# Design review: a nanobody against a cyanobacterial EVE domain-containing protein

Target, an EVE domain-containing protein from Cyanobacteriota: MAYWLLKSEPHVYSYADLERDRQTIWDGVNNNLALKYIRTMQPKDLALIYHTGDERRAIGIAEVISLPYVDPKLDDPKRAVVDVKAVRSLPQPVTLAQIKQDPDFEGFDLIRISRLSVVPVSEVHWQKILKLAEL

Starting nanobody, numbered sequentially along the chain: QVQLQESGGGLVEAGGSLRLSCLGSGLISSFKLVGWFRQAPGKEREFVASIRSRGDSTNYADSVKGRFTISRDNAKNTVYLQMSSLKPEDTAVYYCAGYSLGNDKVWGQGTQVTVSS

In silico complex, binder last:
């Protein structure tokens, strides 16, 4: 089981939208490193859903429910997607500011690679984020 | 690849109405959000309205609130922009755009709307 962080602009697609829909295709990723990560995902992997823009916070948990496949909207075999479902909202959102001020997150790609929209999360970092979220 | 095609533009008197259509070559509901933008001569392209593909959440630019209505008919694979109380300053090329999660956008070719005084 692997852990991820997935970025979304809330005005385009928020965690509340995912809860309403129950599941969605995680699509529109075009960065080569992010696509490489998507291709390694497996069913039952967990992800934090992170709202970008002015919010800059993890707000909920999703579960990967498919193997990677090619985006059916596009004529491009490199554009991998997965299906995800909502699991639960975080009791307390966890902000980028909280993560940046905590030295235990040194080396976390959310901080290091700010433009990366699909971010691997170590088990150690995952557990720390859940603790900050009061889980 | 899903392509978008606008239609319904034309010449209309001030105070009149038009309905624009945005038709997809594939499922338009596969986008997370569909929006309308417009570009007047010599100006930057600007946001007009948007609608989510699930739920009926909409958003409008202040300049069109109360006059324009965006809607969706999934059975016809079409997003509409109903424009009423048209003003000469609404004259522009109108574009629809489909959004995915990763900021990818698909644009239509545009349809001209001209409002005569």
């Amino acid at each position: 089981m692997a852990y991820w962080l997935l970025k979304s602009e809330p005005h385009v697609y928020s965690y509340a939208d995912l809860e309403r829909d129950r599941q969605t295709i995680w699509d529109g990723v075009n960065n080569n490193l992010a696509l490489k990560y998507i291709r390694t995902m497996q069913p039952k992997d967990l992800a934090l859903i992170y709202h970008t823009g002015d919010e800059r916070r993890a707000i909920g948990i999703a579960e990967v429910i498919s193997l990677p496949y090619v985006d059916p909207k596009l004529d491009d075999p490199k554009r991998a997607v997965v299906d995800v479902k909502a699991v639960r909202s975080l009791p307390q959102p966890v902000t980028l500011a909280q993560i940046k001020q905590d030295p235990d997150f040194e080396g976390f790609d959310l901080i290091r690679i700010s433009r990366l929209s699909v971010v691997p999360v170590s088990e150690v970092h995952w557990q720390k984020i859940l603790k900050l979220a009061e889980l | 690849q899903v392509q978008l095609q606008e239609s319904g533009g034309g010449l209309v008197e001030a105070g009149g109405s038009l309905r624009l259509s945005c038709l997809g070559s594939g499922l338009i509901s596969s986008f997370k959000l569909v929006g309308w933008f417009r570009q007047a001569p010599g100006k930057e392209r600007e946001f007009v309205a948007s609608i989510r593909s699930r739920g009926d959440s909409t958003n409008y630019a202040d300049s069109v609130k109360g006059r324009f209505t965006i809607s969706r008919d999934n059975a016809k694979n079409t997003v509409y922009l109903q424009m009423s109380s048209l003003k000469p300053e609404d004259t522009a090329v109108y574009y629809c755009a489909g959004y995915s999660l990763g900021n990818d956008k698909v644009w239509g070719q545009g349809t001209q709307v001209t409002v005569s005084s």

All structures and binding outcomes here are computer predictions, not measurements.

## F31Y + G102A

F31Y + G102A leaves predicted affinity about the same, and the starting design stays. In CDR1, F31 rests against target K73, whereas tyrosine finds no lasting contact. In CDR3, A102 keeps glycine's backbone hydrogen bond with target D27 and adds contact with target G28 and V29. There appears to be room for a methyl group here, though gains and losses may cancel.

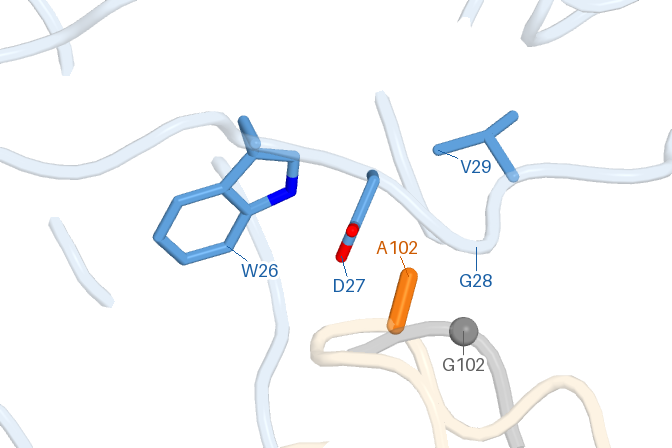
G102A beside target W26, D27, G28 and V29, with the old side chain in gray, the new one in orange and target residues in blue. In every panel, a dashed line is a polar contact in that particular model; only those that persist from model to model count as bonds in the text.

## F31L + R52S + D104E

F31L + R52S + D104E is a far poorer predicted binder. In CDR2, R52 hydrogen-bonds to the target backbone at P10, H11 and V12 and forms a salt bridge with target D17. Short, neutral serine keeps none of this, making it the likeliest cause. L31 also loses target K73, but that contact seemed dispensable in the previous variant, and E104 in CDR3 preserves the salt bridge to target R79.

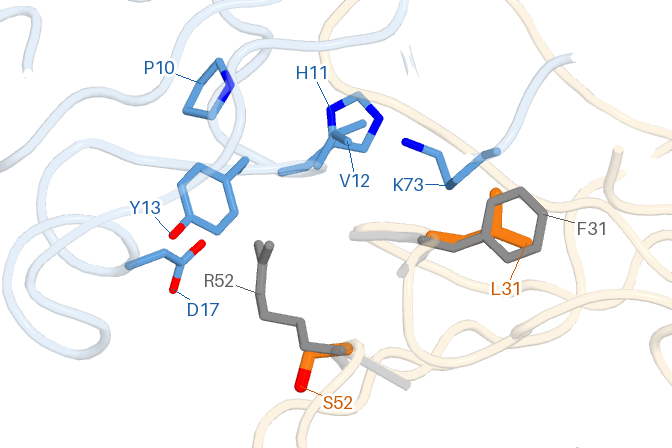
R52S and F31L with target P10, H11, V12, Y13, D17 and K73.

## K32D + N103K

K32D + N103K is predicted to be severely damaging, and no reliable complex emerges. K32 in CDR1 lies against target Y13 and T24, hydrogen-bonds to T24 and the I25 backbone, and pairs with target D27. Aspartate would shorten that reach and put a negative charge near D27. N103 in CDR3 only grazes target E9 and G28, so suspicion falls mainly on K32D.

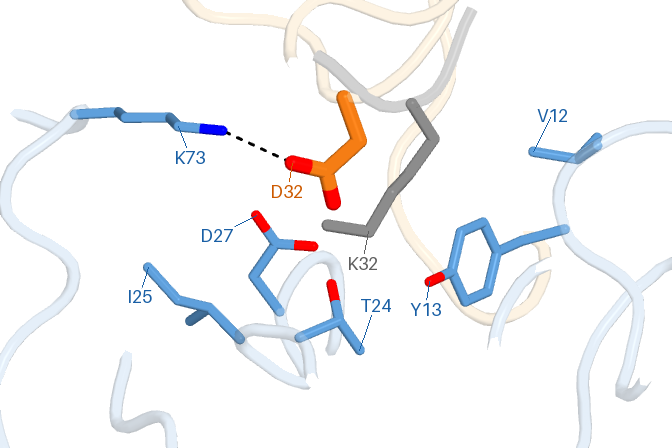
K32D among target V12, Y13, T24, I25, D27 and K73.

## K32V + L101I + G102R

With K32V + L101I + G102R, predicted affinity decreases sharply and the binder has no dependable placement. Valine cannot supply K32's charge or side-chain hydrogen bonds. In CDR3, L101 contacts target Y13 and W26, and both it and G102 bond to target D27 through their backbones. A branched isoleucine and a long arginine could crowd this close approach, but the effects cannot be separated.

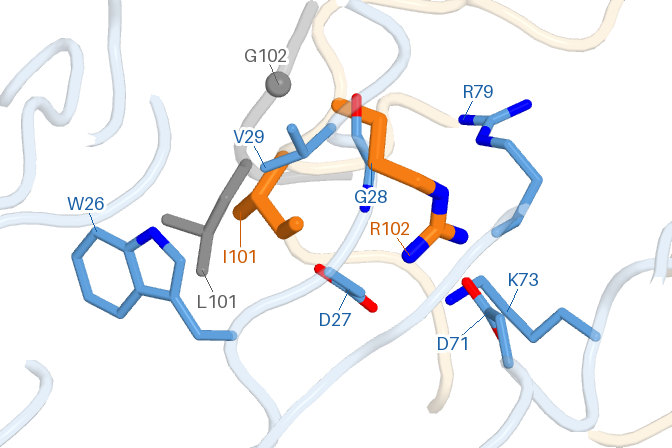
L101I and G102R laid onto the earlier design's pose, near target W26, D27, G28, V29, K73 and R79.

## R54Q + L101Y + G102A

R54Q + L101Y + G102A comes out far behind in the prediction, with no credible docking arrangement. G102A was tolerated earlier, which points toward the other substitutions. Glutamine removes the positive charge of R54, a CDR2 residue touching target D21. Tyrosine may be too large for the space L101 occupies beside target Y13 and W26.

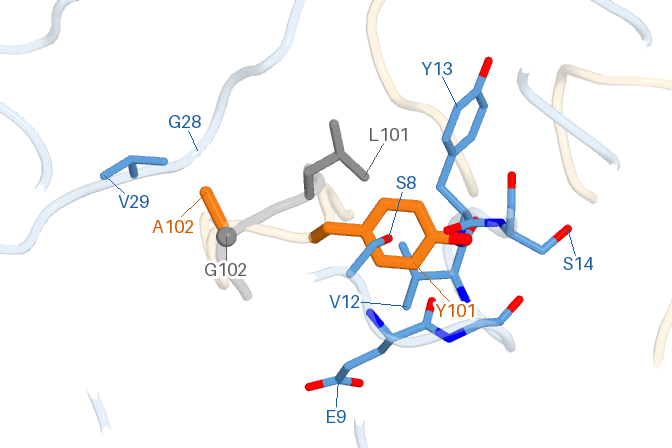
L101Y and G102A laid onto the earlier design's pose, near target S8, E9, P10, V12, Y13, G28 and V29.

## Y99F + L101A

Y99F + L101A is a better predicted binder and becomes the best design so far. F99 in CDR3 retains contact with target V12 without a hydroxyl. A101 gives up target Y13 but keeps W26, and its backbone now bonds to target S8 as well as D27. Binder D104 gains a backbone hydrogen bond with target G28, while binder V2 and F31 leave target K73. The smaller residue at 101 plausibly lets CDR3 settle closer, although neither substitution is tested alone.

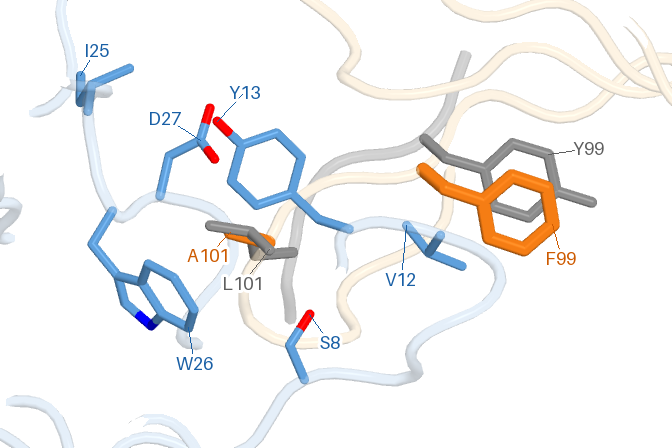
L101A and Y99F with target S8, V12, Y13, I25, W26 and D27.

## S30I + R52T + N103R

S30I + R52T + N103R is predicted to diminish binding greatly. I30 in CDR1 touches target K73 as serine did, and R103 remains peripheral. The clear loss is at binder position 52, where threonine abandons the salt bridge to target D17 and the hydrogen bonds to the H11 and V12 backbone. As with serine, the side chain is probably too short and lacks the charge.

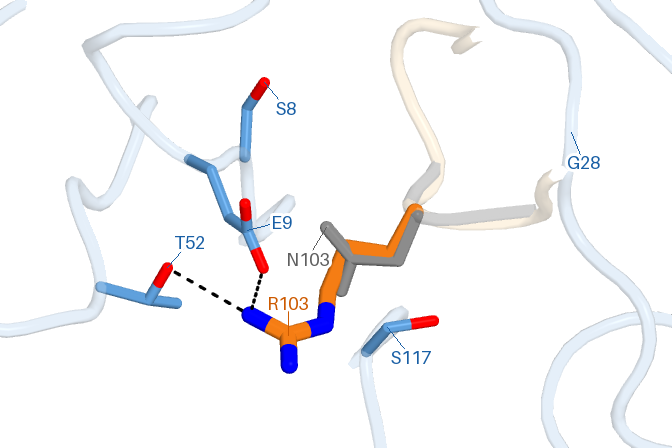
N103R near target S8, E9, G28, T52 and S117.

## K32Y + A101Y + N103L

For K32Y + A101Y + N103L, the prediction is much worse and offers no trustworthy complex. One tyrosine removes the lysine that pairs with target D27. The other puts a large ring where alanine sits against target W26. Either could upset the fit, while N103L replaces a residue making only glancing contact.

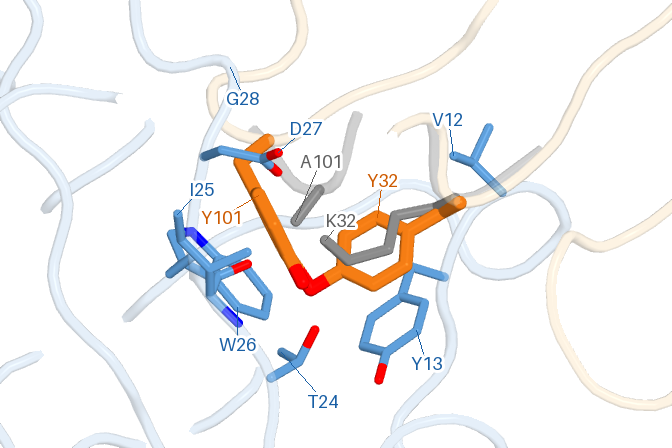
K32Y and A101Y laid onto the earlier design's pose, among target V12, Y13, T24, I25, W26, D27 and G28.

## S30T + F99T

S30T + F99T is predicted to be tolerated, with no real gain, so it is not carried forward. T30 still meets target K73 and T99 still meets target V12, suggesting that position 99 needs no aromatic ring. Binder V2 regains its backbone bond with target K73, while binder K32 loses its bonds to target I25 and D27.

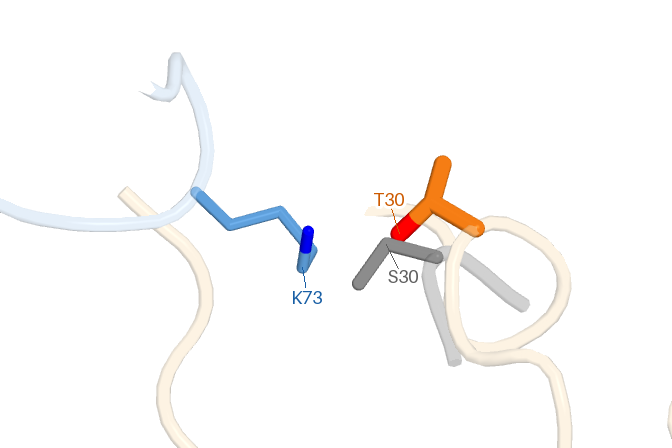
S30T beside target K73.

## G102D + N103Y

G102D + N103Y makes a much poorer predicted binder, and the nanobody shifts on the target. D102 loses glycine's backbone bond with target D27 and instead meets target V29, N30, N31 and S117. Y103 reaches target K7, S114 and R115, while binder K32 loses its hydrogen bond to target T24. The new contacts evidently do not compensate, and an acid at 102 may be hard to accommodate beside target D27.

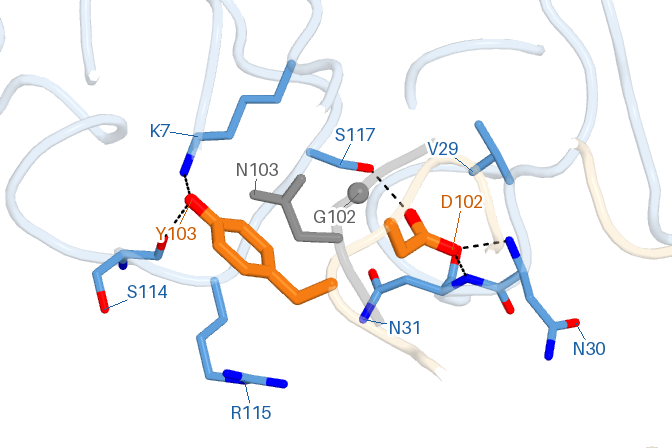
G102D and N103Y with the old binder laid onto the new pose, near target K7, V29, N30, N31, S114, R115 and S117.

## L33D + D104Q

L33D + D104Q is predicted to be highly damaging, leaving the binder's position uncertain. L33 in CDR1 makes a nonpolar contact with target V12, where a charged aspartate would probably pay a penalty for shedding water. Glutamine removes D104's salt bridge to target R79, though it could in principle keep the backbone bond with target G28.

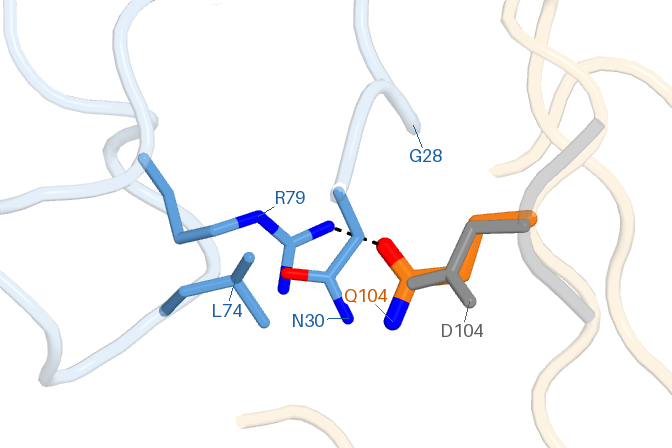
D104Q near target G28, N30, L74 and R79.

## L33W + S100R + D104E

L33W + S100R + D104E falls well behind in the prediction. W33 touches target V12 and bonds to its backbone, but binder R52 loses its own bonds to target H11 and V12, perhaps displaced by the ring. In CDR3, R100 keeps serine's contact with target D27 yet brings positive charge close to target K73. E104 reproduces aspartate's contacts, so crowding at 33 or repulsion at 100 seems more likely responsible.

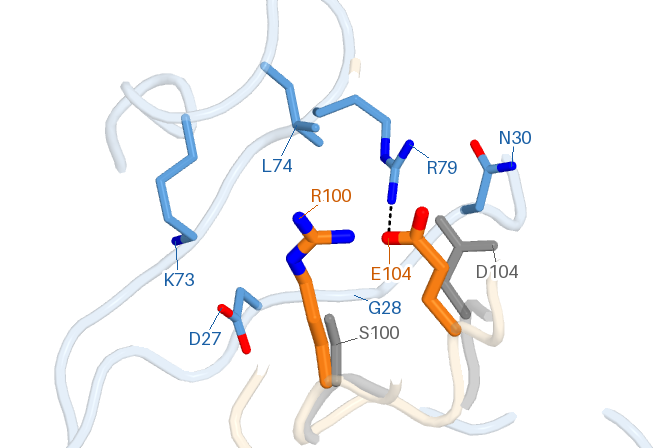
S100R and D104E with target D27, G28, N30, K73, L74 and R79.

## R52P + F99N

Under R52P + F99N, predicted affinity decreases steeply. N99 maintains the contact with target V12. Proline, with neither a charge nor a hydrogen-bond donor, loses R52's links to target H11, V12 and D17. This echoes the serine and threonine variants and is the more probable explanation.

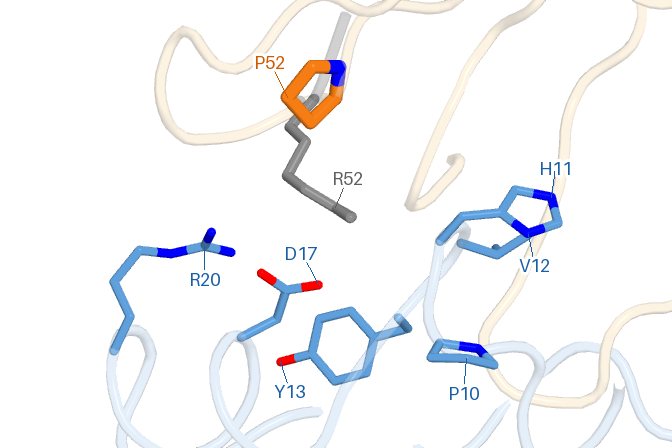
R52P facing target P10, H11, V12, Y13, D17 and R20.

## K32L + R52D + S100N

K32L + R52D + S100N is predicted to weaken binding drastically, and no convincing complex forms. Leucine removes K32's polar bonds to target T24, I25 and D27, while D52 would face target D17 with a like charge. Losing both basic residues probably suffices, so little can be learned about S100N beside target D27.

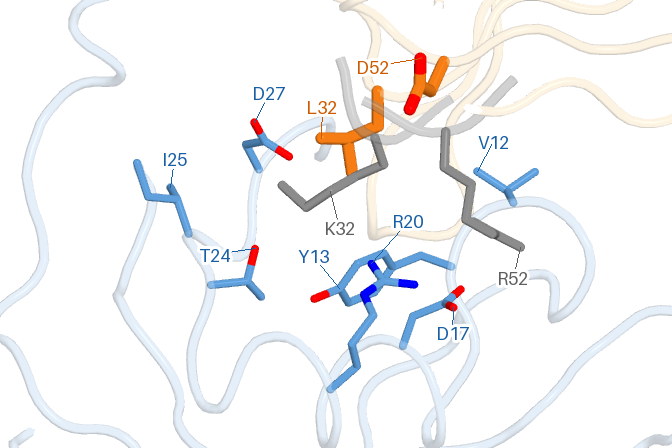
K32L and R52D with target V12, Y13, D17, R20, T24, I25 and D27.

## L33A + R52K + D104G

L33A + R52K + D104G is predicted to boost binding, and all three substitutions join Y99F + L101A in the best design so far. K52 keeps the salt bridge to target D17, bonds to the P10 backbone and lies along H11 and V12. It also avoids arginine's close approach to the like-charged target R20. A33 still touches target V12, and binder N59 in CDR2 now meets target H11. G104 keeps the backbone bond with target G28 but drops the R79 salt bridge, which therefore looks dispensable. No single substitution can be credited.

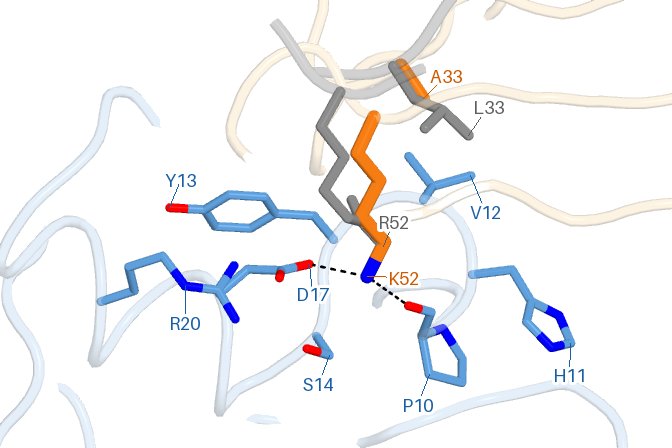
R52K and L33A with target P10, H11, V12, Y13, S14, D17 and R20.

## S30G + N59G + G102E

S30G + N59G + G102E yields a far poorer predicted binder with no well-defined placement. S30 only brushes target D27 and K73, while glycine at 59 removes the side chain touching target H11. Glutamate puts bulk and negative charge where G102 bonds to the target D27 backbone. Given the aspartate variant, G102E is the leading suspect, though the added glycines could also loosen their loops.

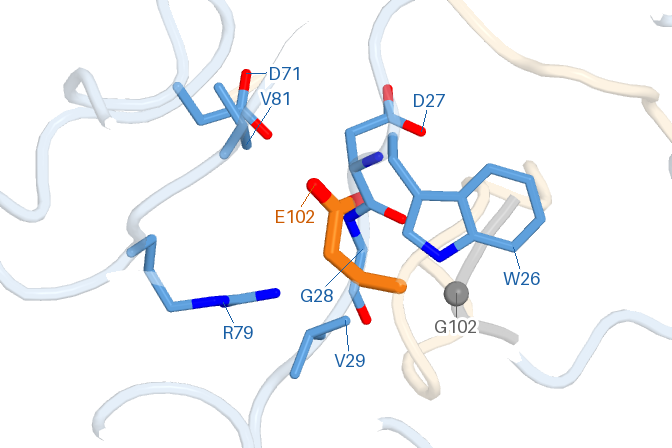
G102E laid onto the earlier design's pose, near target W26, D27, G28, V29, D71, R79 and V81.

## A33L + A101P + N103Y

A33L + A101P + N103Y comes out behind in the prediction. L33 touches target V12, as in earlier designs. P101 fits against target Y13, W26 and D27, but proline has no backbone NH, and alanine's hydrogen bonds to target S8 and D27 disappear. Y103 trades asparagine's bond to the target E9 backbone for contact with target K7, T52 and S117. Binder K32 also loses its bonds to target I25 and D27. The added surface contact apparently cannot replace the lost hydrogen bonds.

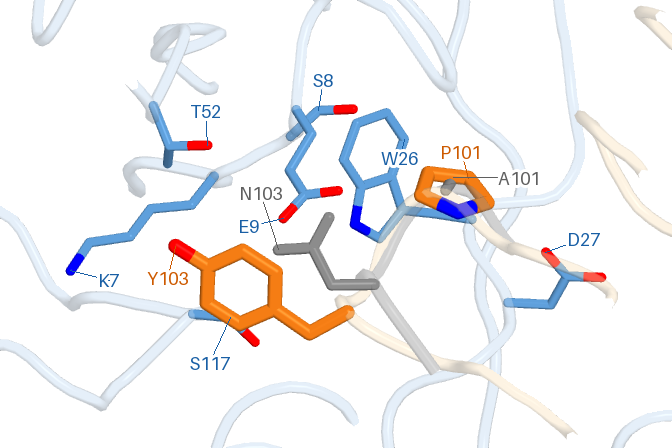
A101P and N103Y with target K7, S8, E9, W26, D27, T52 and S117.

## S30R + N59Y + F99A

S30R + N59Y + F99A is predicted to be advantageous and is carried forward. Y59 keeps the contact with target H11, now joined by binder framework residue F47, and A99 still touches target V12. Binder K105 gains a salt bridge with target E9, while binder K32 gains target V12 but loses its bonds to I25 and D27. A better fit around target E9 to V12 may explain the improvement. R30 lies against the like-charged target K73, so its contacts suggest no obvious benefit.

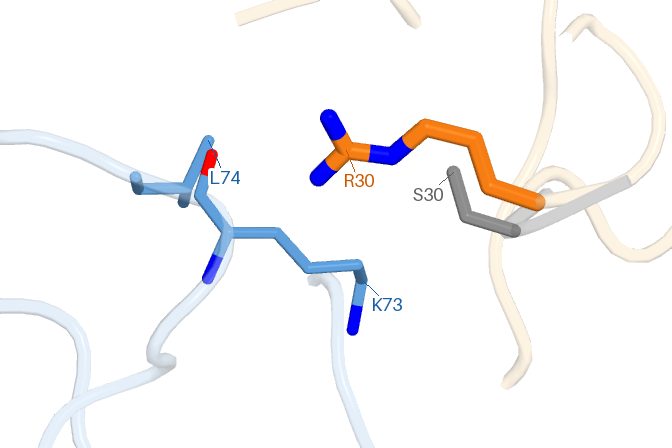
S30R near target K73 and L74.

## The resulting design

The best design overall carries S30R + L33A + R52K + N59Y + Y99A + L101A + D104G. It is a far better predicted binder than the start, and its interface is modelled with confidence.

Final sequence: QVQLQESGGGLVEAGGSLRLSCLGSGLISRFKAVGWFRQAPGKEREFVASIKSRGDSTYYADSVKGRFTISRDNAKNTVYLQMSSLKPEDTAVYYCAGASAGNGKVWGQGTQVTVSS

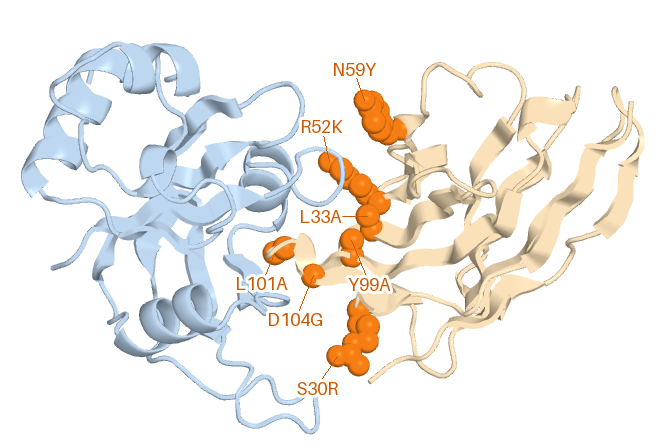
The whole final complex, with the target in pale blue, the binder in pale orange and side chains that differ from the start as orange spheres.

## What this target wants from a binder

The predictions favor long, basic side chains at binder positions 32 and 52. Lysine or arginine at 52 reaches target D17 and the backbone from P10 to V12. K32 lies against target Y13 and hydrogen-bonds to T24, and every variant replacing it loses a reliable complex, although its salt bridge to D27 is not essential. Binder R54 pairs with target D21 in the final model and is reasonable to retain.

They also favor a compact CDR3 that bonds through its backbone to target S8, D27 and G28. That means alanine at 101, glycine or possibly alanine at 102, and room for glycine at 104. Binder N103 and K105 engage target E9. Against target V12, alanine suffices at 33 and position 99 accepts several sizes, while Y59 and F47 cover target H11.

The predictions argue against short or acidic residues at 52, any of the tried replacements for K32, tyrosine or proline at 101, charged residues at 102, and aspartate or tryptophan at 33. Contacts with target K73 and R79 appear negotiable. Because every variant combines substitutions, these preferences are inferences, strongest where the same pattern recurs.